# Side-chain chemistry at a nanobody interface with a Gigaspora thioredoxin-like protein

How does a binder grip a surface made of prolines, a tryptophan and exposed backbone, with charged side chains close by? It has to cover the nonpolar groups while leaving the polar ones with partners or water. That was the problem posed by this site on a thioredoxin-like protein from Gigaspora. All structures and binding outcomes here were computed, and none was measured in an experiment.

The target sequence was: MSVGTVVSQPISDLNFVKGDSVCIGDSSNPVPVLVIEFWATWCPPCRASIPHLTKVQEKFKNVTILGVTYEKGVDKITEFVNGMGDQMNYTVAVDINETAKNAIFTPSGARGIPRAFILVKNKIVWSGHPMDEAFETELQKAVEQADSTA

The starting nanobody was: QVQLQESGGGLVQAGGSLRLSCAASGSLASNNFMGWYRQAPGKEREFVAGIYTDGITDYADSVKGRFTISRDNAKNTVYLQMNSLKPEDTAVYYCAVWPARRIGSGVYFLLLNDYWGQGTQVTVSS

A model of the two together, with the target as the first chain:
């Protein structure tokens, strides 16, 4: 049961291969709107979603999109991300300790990838496929929610 | 339960060709992705090529133009034609299948029951 849940245990052990570091669940300085997208280099529908996530990041400048993979092989993952260049232009991290997997992906009941979670100030407000038409609709709602709360 | 049986591996000189086959049997979802992955000694398993039941293909950049994937849906069998082989292609090649579900314009793999074959060795000598 992940929607409606606040991520209250900080996740600060991600290995960032692109973009600035992000602490998921930081209660003292929460990210206003965070998208966590679980993916893998071996997953073709995940790879097909990458240009779309880049376009969404360009459209929603006040959102942080964070691609998270718990795939093994940081060097291979880094090479993949570098090779994608501007087609993959958002924050990307390796979950080397599976902390994000165990705190977010698994407890949500998610059974497949790619899978996105939208968080407003650490509260999960939506979960689903990043290519679902609802993703951008729910992301717009999340931005409006974050703007209206003090 | 799904069983995957790879065949067609072997030893070949650089520049040569091999054709791999993978037959799936059992309770296979009607919409799926069948793919080839490879693992060289000391390396992580990496994607090579795959094909959906509707015929859409995907290839790793390292094999584009040299490898061709096809499938026979009636036999639940996927074929990988490997041409212009290089020593770097030496690996154990694994067949895998995932149920694949369309959500809007996207597709996702269901991870609960991913199935892998036992692997077939491809060795490319220089």

Numbering ran sequentially along each chain, without an antibody scheme. At the outset, the binder's Y37, F47 and W98 gathered around target W42, while its CDR3 loop reached target P45, the R111 to I113 stretch, H129 and D132. Each mutant was made from the current lead, the best design up to that point, and compared with it.

1. Y108D, in CDR3, left predicted affinity about the same, and the starting design remained the current lead. The tyrosine had rested against target G112 and H129, whereas aspartate only grazed that region. In this pose, the ring's contacts apparently counted for little.

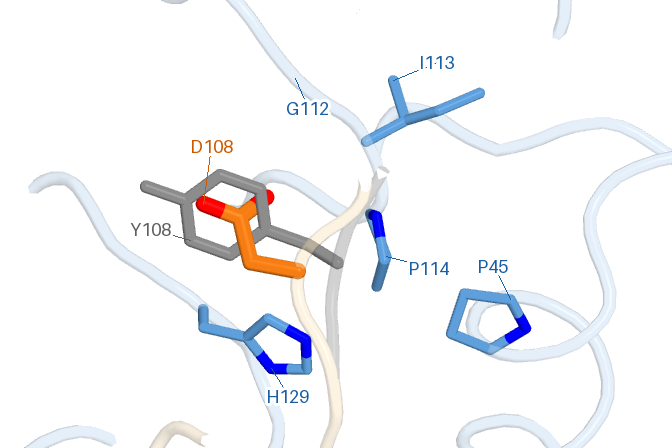
Y108D is shown with the old side chain in gray, the new one in orange, and target P45, G112, I113, P114 and H129 in blue. Dashes in these pictures mark polar contacts in a single prediction; the description keeps to bonds found in a majority of the models.

2. F109L, in CDR3, was predicted to bind far more tightly and became the current lead. Phenylalanine had covered target P44 and P45 while hydrogen bonding, backbone to backbone, with I113. Leucine instead lay against target G112, I113, P114 and H129, and the backbone bond passed to binder L110. Binder Y108 moved onto target P45, binder V107 reached target M131, and the backbone of binder Y59 bonded to target R47. The benefit may therefore have come from reseating the whole loop.

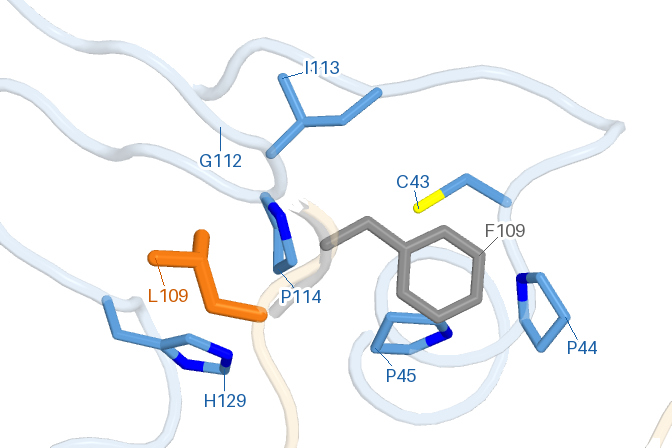
F109L is shown with target C43 to P45, G112 to P114, and H129.

3. With I103N, in CDR3, predicted affinity decreased sharply, and the mutant was dropped. Asparagine gave up isoleucine's contact with target H129 for a hydrogen bond to target D132, and binder Y59 lost its bond to target R47. A new hydrogen bond must repay the cost of shedding water, and this one probably could not replace the nonpolar contact.

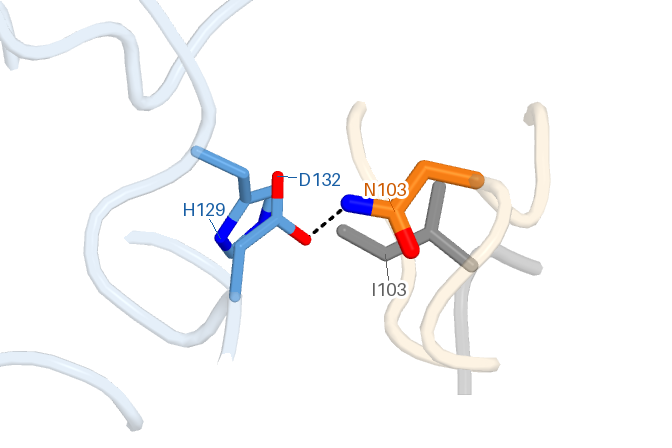
I103N is shown beside target H129 and D132.

4. L109I made no real difference to predicted binding, so leucine stayed. Isoleucine kept target G112 and H129 but lost I113 and P114, while binder V107 picked up target H129. Either aliphatic shape seemed to suit this position.

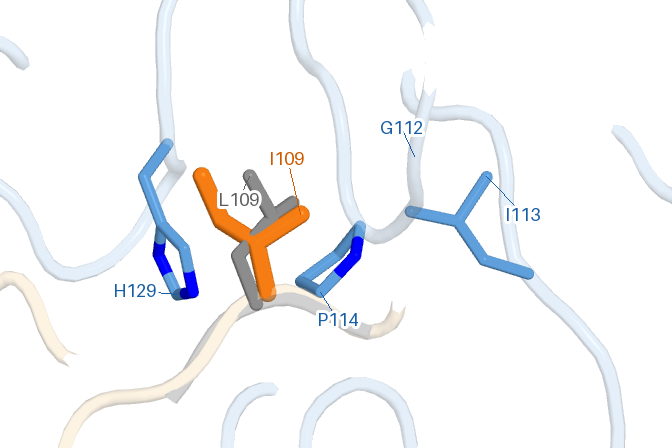
L109I is shown with target G112, I113, P114 and H129.

5. Y108I gave a much poorer predicted binder and was set aside. The backbone bond to target H129 survived, but the contact with target P45 vanished, and binder F47 came away from target P44. Why had aspartate been tolerated earlier? That replacement preceded F109L, and the ring plausibly became important only once it lay on the proline.

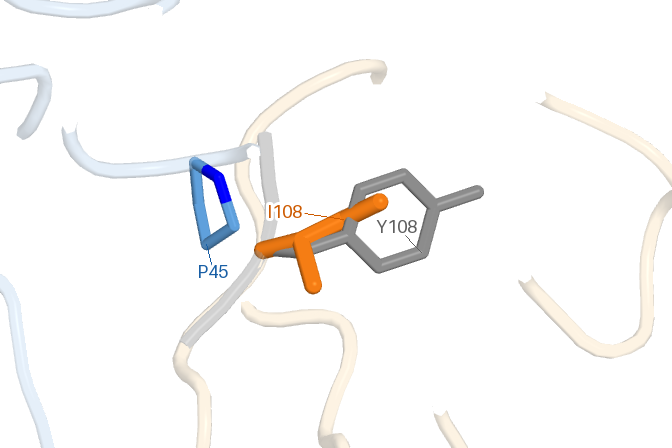
Y108I is shown next to target P45.

6. L110M, in CDR3, was predicted to bind about as tightly as the current lead and was not adopted. Methionine preserved leucine's contacts with target C43 and P45 and its backbone bond to I113, and it also reached W42 and P44. Touching more of the target brought no evident advantage.

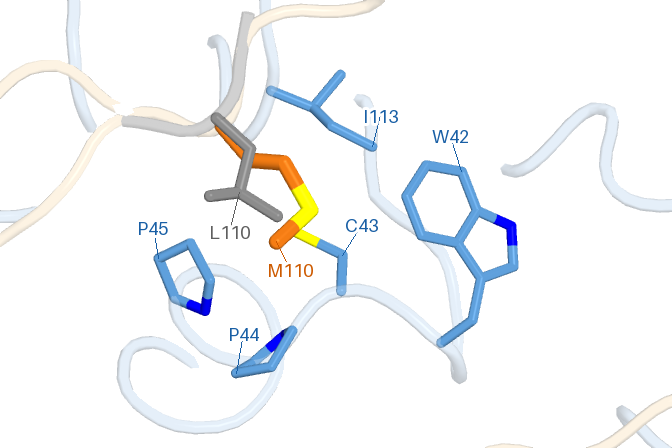
L110M is shown with target W42 to P45 and I113.

7. Predicted affinity increased with A100T, in CDR3, which joined F109L in the current lead. Neither alanine nor threonine made lasting contact with the target, although binder L110 now touched target W42. An effect on loop shape was possible, but the contacts did not establish the cause.

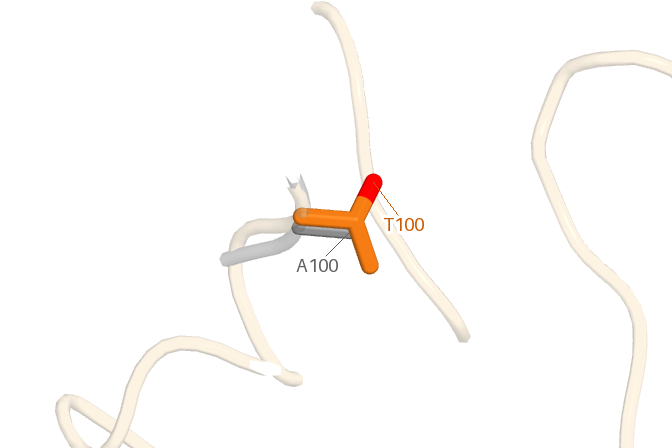
A100T is shown with no target residue near enough to draw.

8. The CDR3 mutant V107I was predicted to bind more weakly and was discarded. Valine had touched target M131, whereas isoleucine took over the contact with target P45 and the backbone bond to target H129, both previously held by binder Y108. One extra carbon seemed enough to push the loop into a less favorable arrangement.

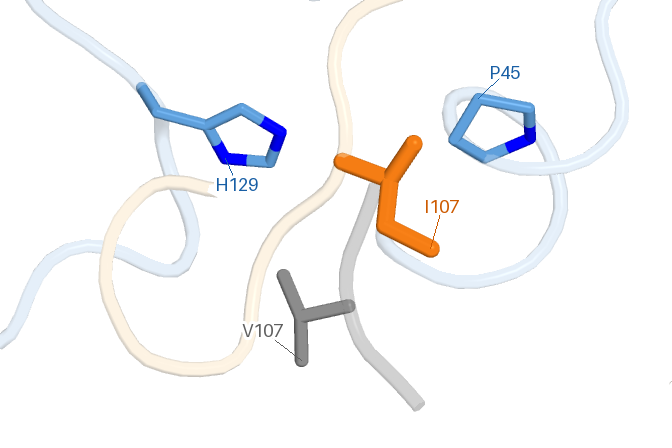
V107I is shown near target P45 and H129, with the old binder laid onto the new pose.

9. I103V lowered predicted affinity, so isoleucine remained. Valine still met target H129 and D132, but binder V107 left target M131 and binder Y108 left target P45. Perhaps the shorter side chain kept its partners only by pulling its neighbors away from theirs.

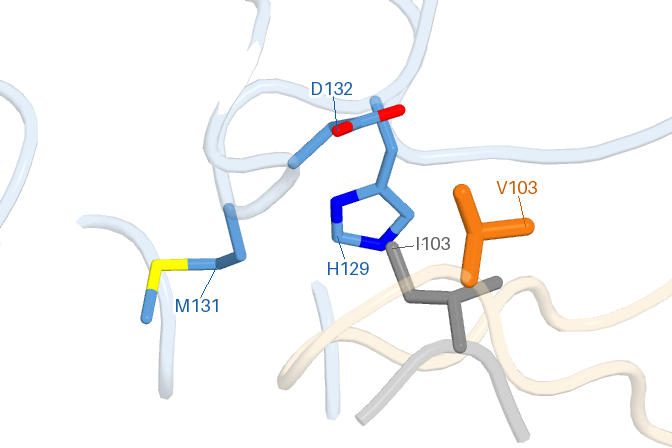
I103V is shown with target H129, M131 and D132.

10. L111W, in CDR3, was a far poorer predicted binder and went no further. Tryptophan kept leucine's contact with target R111 and even added a backbone hydrogen bond to it. However, binder V107 and Y108 lost target M131 and P45, respectively, and binder R101 approached the similarly positive target R115. The bulky ring probably forced a costly change of pose.

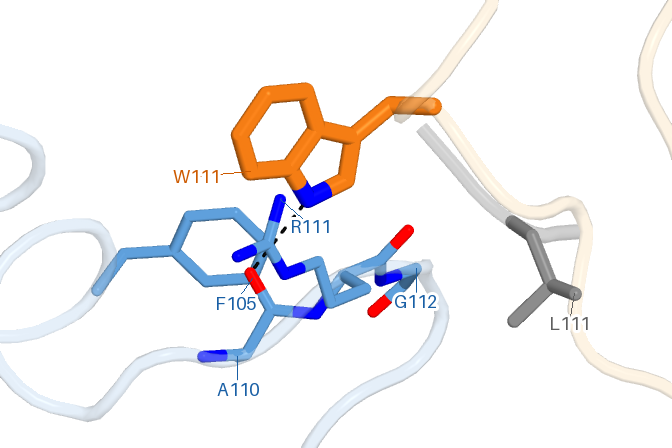
L111W is shown with target F105, A110, R111 and G112, with the old binder superimposed on the new pose.

11. Predicted binding was essentially unchanged by S105R, in CDR3, and the current lead stood. Neither serine nor arginine engaged the target steadily, which likely explained why the added size and charge mattered so little.

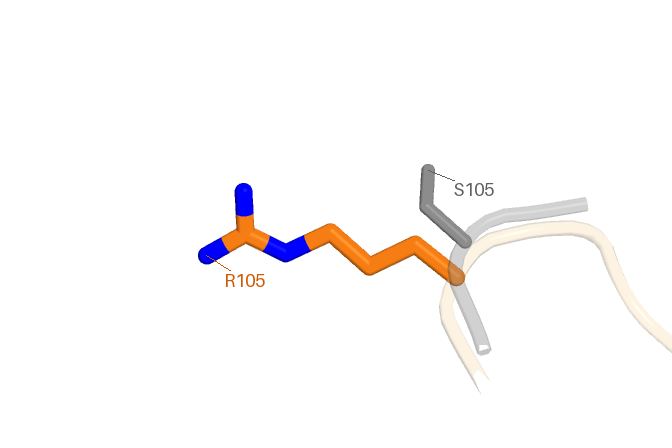
S105R is shown without target residues, none being close enough to draw.

12. F33R, in CDR1, was predicted to bind much more weakly and was rejected. Arginine still touched target P44, as phenylalanine had, but binder F47 lost that proline and binder Y59 lost its bond to target R47. A flexible, charged chain was presumably a poor substitute for an aromatic face against proline.

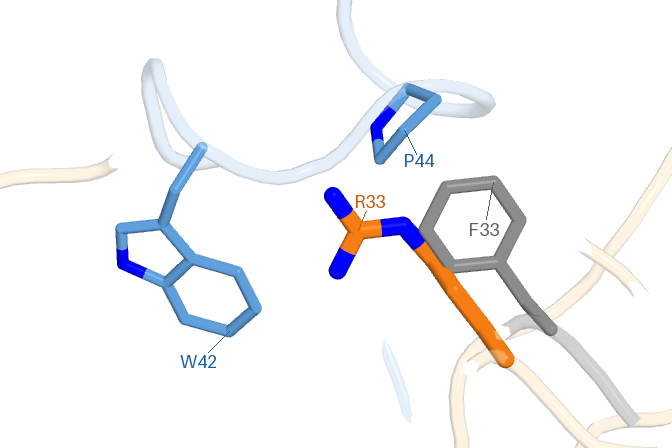
F33R is shown beside target W42 and P44.

13. With Y52K, in CDR2, predicted affinity decreased, and tyrosine was retained. Tyrosine had only brushed target P44 and P45, and lysine made no persistent contact, while binder L109 lost target I113. These small changes did not clearly explain the result.

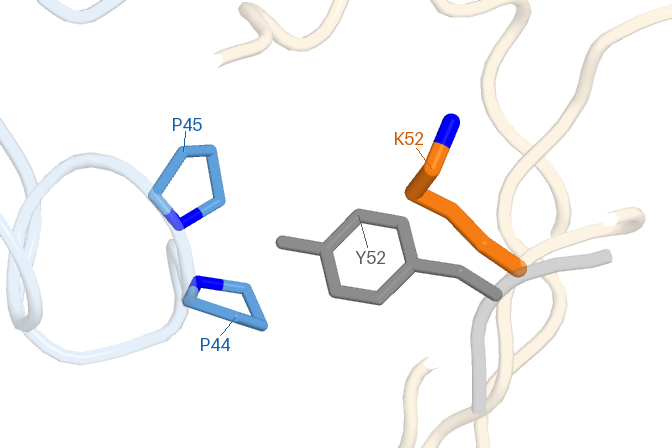
Y52K is shown with target P44 and P45.

14. L111A caused a large fall in predicted affinity and was not kept. Leucine had leaned against target R111, which alanine scarcely reached. Together with the tryptophan mutant, this suggested a need for intermediate size, perhaps to cover the nonpolar stem of the arginine without crowding it.

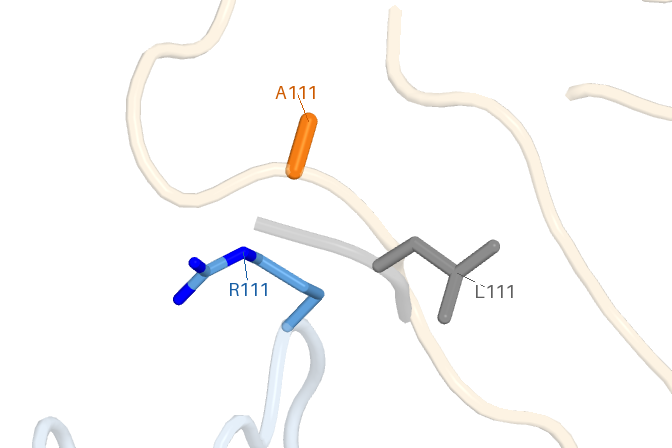
L111A is shown near target R111, with the old binder overlaid on the new pose.

15. L110W was predicted to bind far more weakly, leaving the current lead in place. Tryptophan retained target W42, C43 and P45 and the backbone bond to I113, and it added P44. Meanwhile, binder F33 lost target P44 and binder Y59 lost target R47. Since methionine had reached the same residues harmlessly, the rigid bulk of the ring was the likely problem.

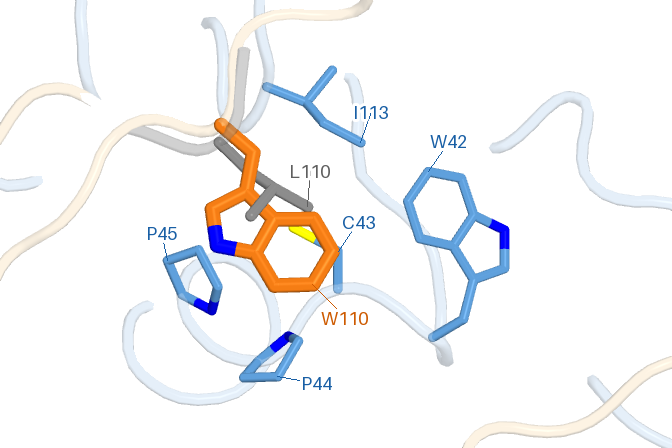
L110W is shown among target W42, C43, P44, P45 and I113.

16. I103L was a comparable predicted binder and did not displace the current lead. Leucine held target H129 but lost D132, and binder E44 lost target K72. Set beside asparagine and valine, it suggested that a sufficiently large nonpolar side chain mattered more than touching the target's aspartate.

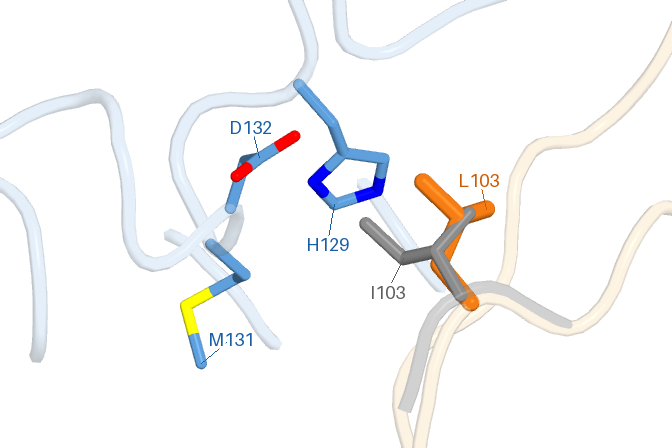
I103L is shown alongside target H129, M131 and D132.

17. V107P weakened predicted binding, so valine stayed. Proline kept target M131 and added H129, but binder L112 lost its side-chain contact with target R111, and binder E44 left target K72. Proline's constrained backbone may have disturbed the fit farther along the loop.

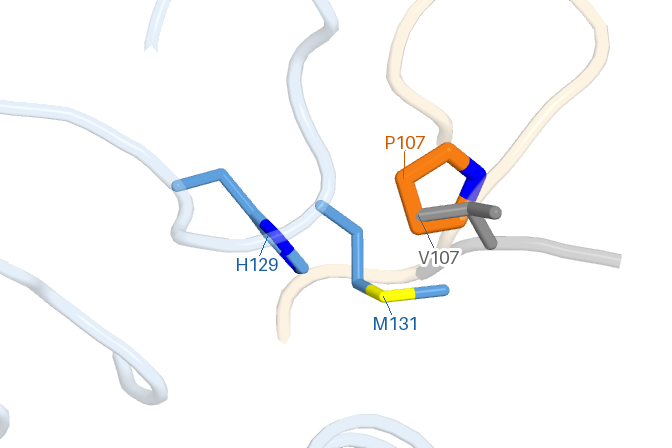
V107P is shown with target H129 and M131.

The best design overall was mutant 7, carrying F109L and A100T. It was predicted to bind far more tightly than the starting nanobody, and its interface was modelled with confidence.

Its sequence was: QVQLQESGGGLVQAGGSLRLSCAASGSLASNNFMGWYRQAPGKEREFVAGIYTDGITDYADSVKGRFTISRDNAKNTVYLQMNSLKPEDTAVYYCAVWPTRRIGSGVYLLLLNDYWGQGTQVTVSS

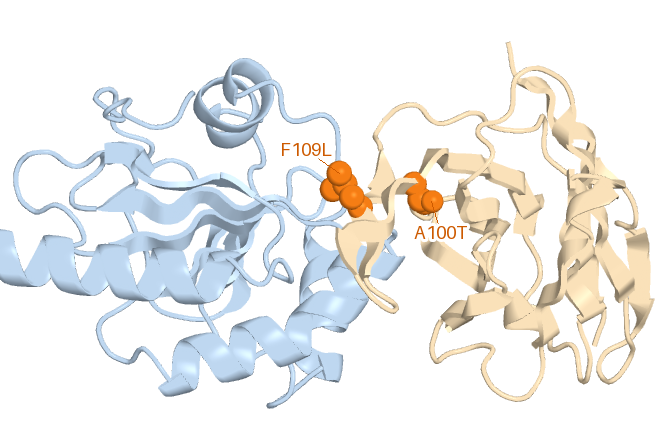
The whole final complex is shown with the target in pale blue, the binder in pale orange, and the side chains from F109L and A100T as orange spheres.

So what did this target want from a binder? The predictions favored aromatic cover for target W42, P44 and P45, supplied by binder F33, Y37, F47, W98 and Y108, although only F33 and Y108 were varied. They also favored a CDR3 seated so that binder L110 and L112 paired their backbones with target I113 and R111, respectively.

Within that binder loop, the predictions preferred closely sized aliphatic side chains: isoleucine or leucine at 103 and 109, valine at 107, leucine or methionine at 110, and leucine at 111. Threonine at 100 helped without steadily touching the target, and position 105 tolerated arginine. They argued against tryptophan at 110 or 111, shorter side chains at 103 or 111, isoleucine or proline at 107, loss of the ring at 108 once it covered target P45, and positive residues in place of the aromatics at 33 and 52. An extra contact or hydrogen bond was a poor guide to predicted affinity when neighboring residues lost their own hold on the target.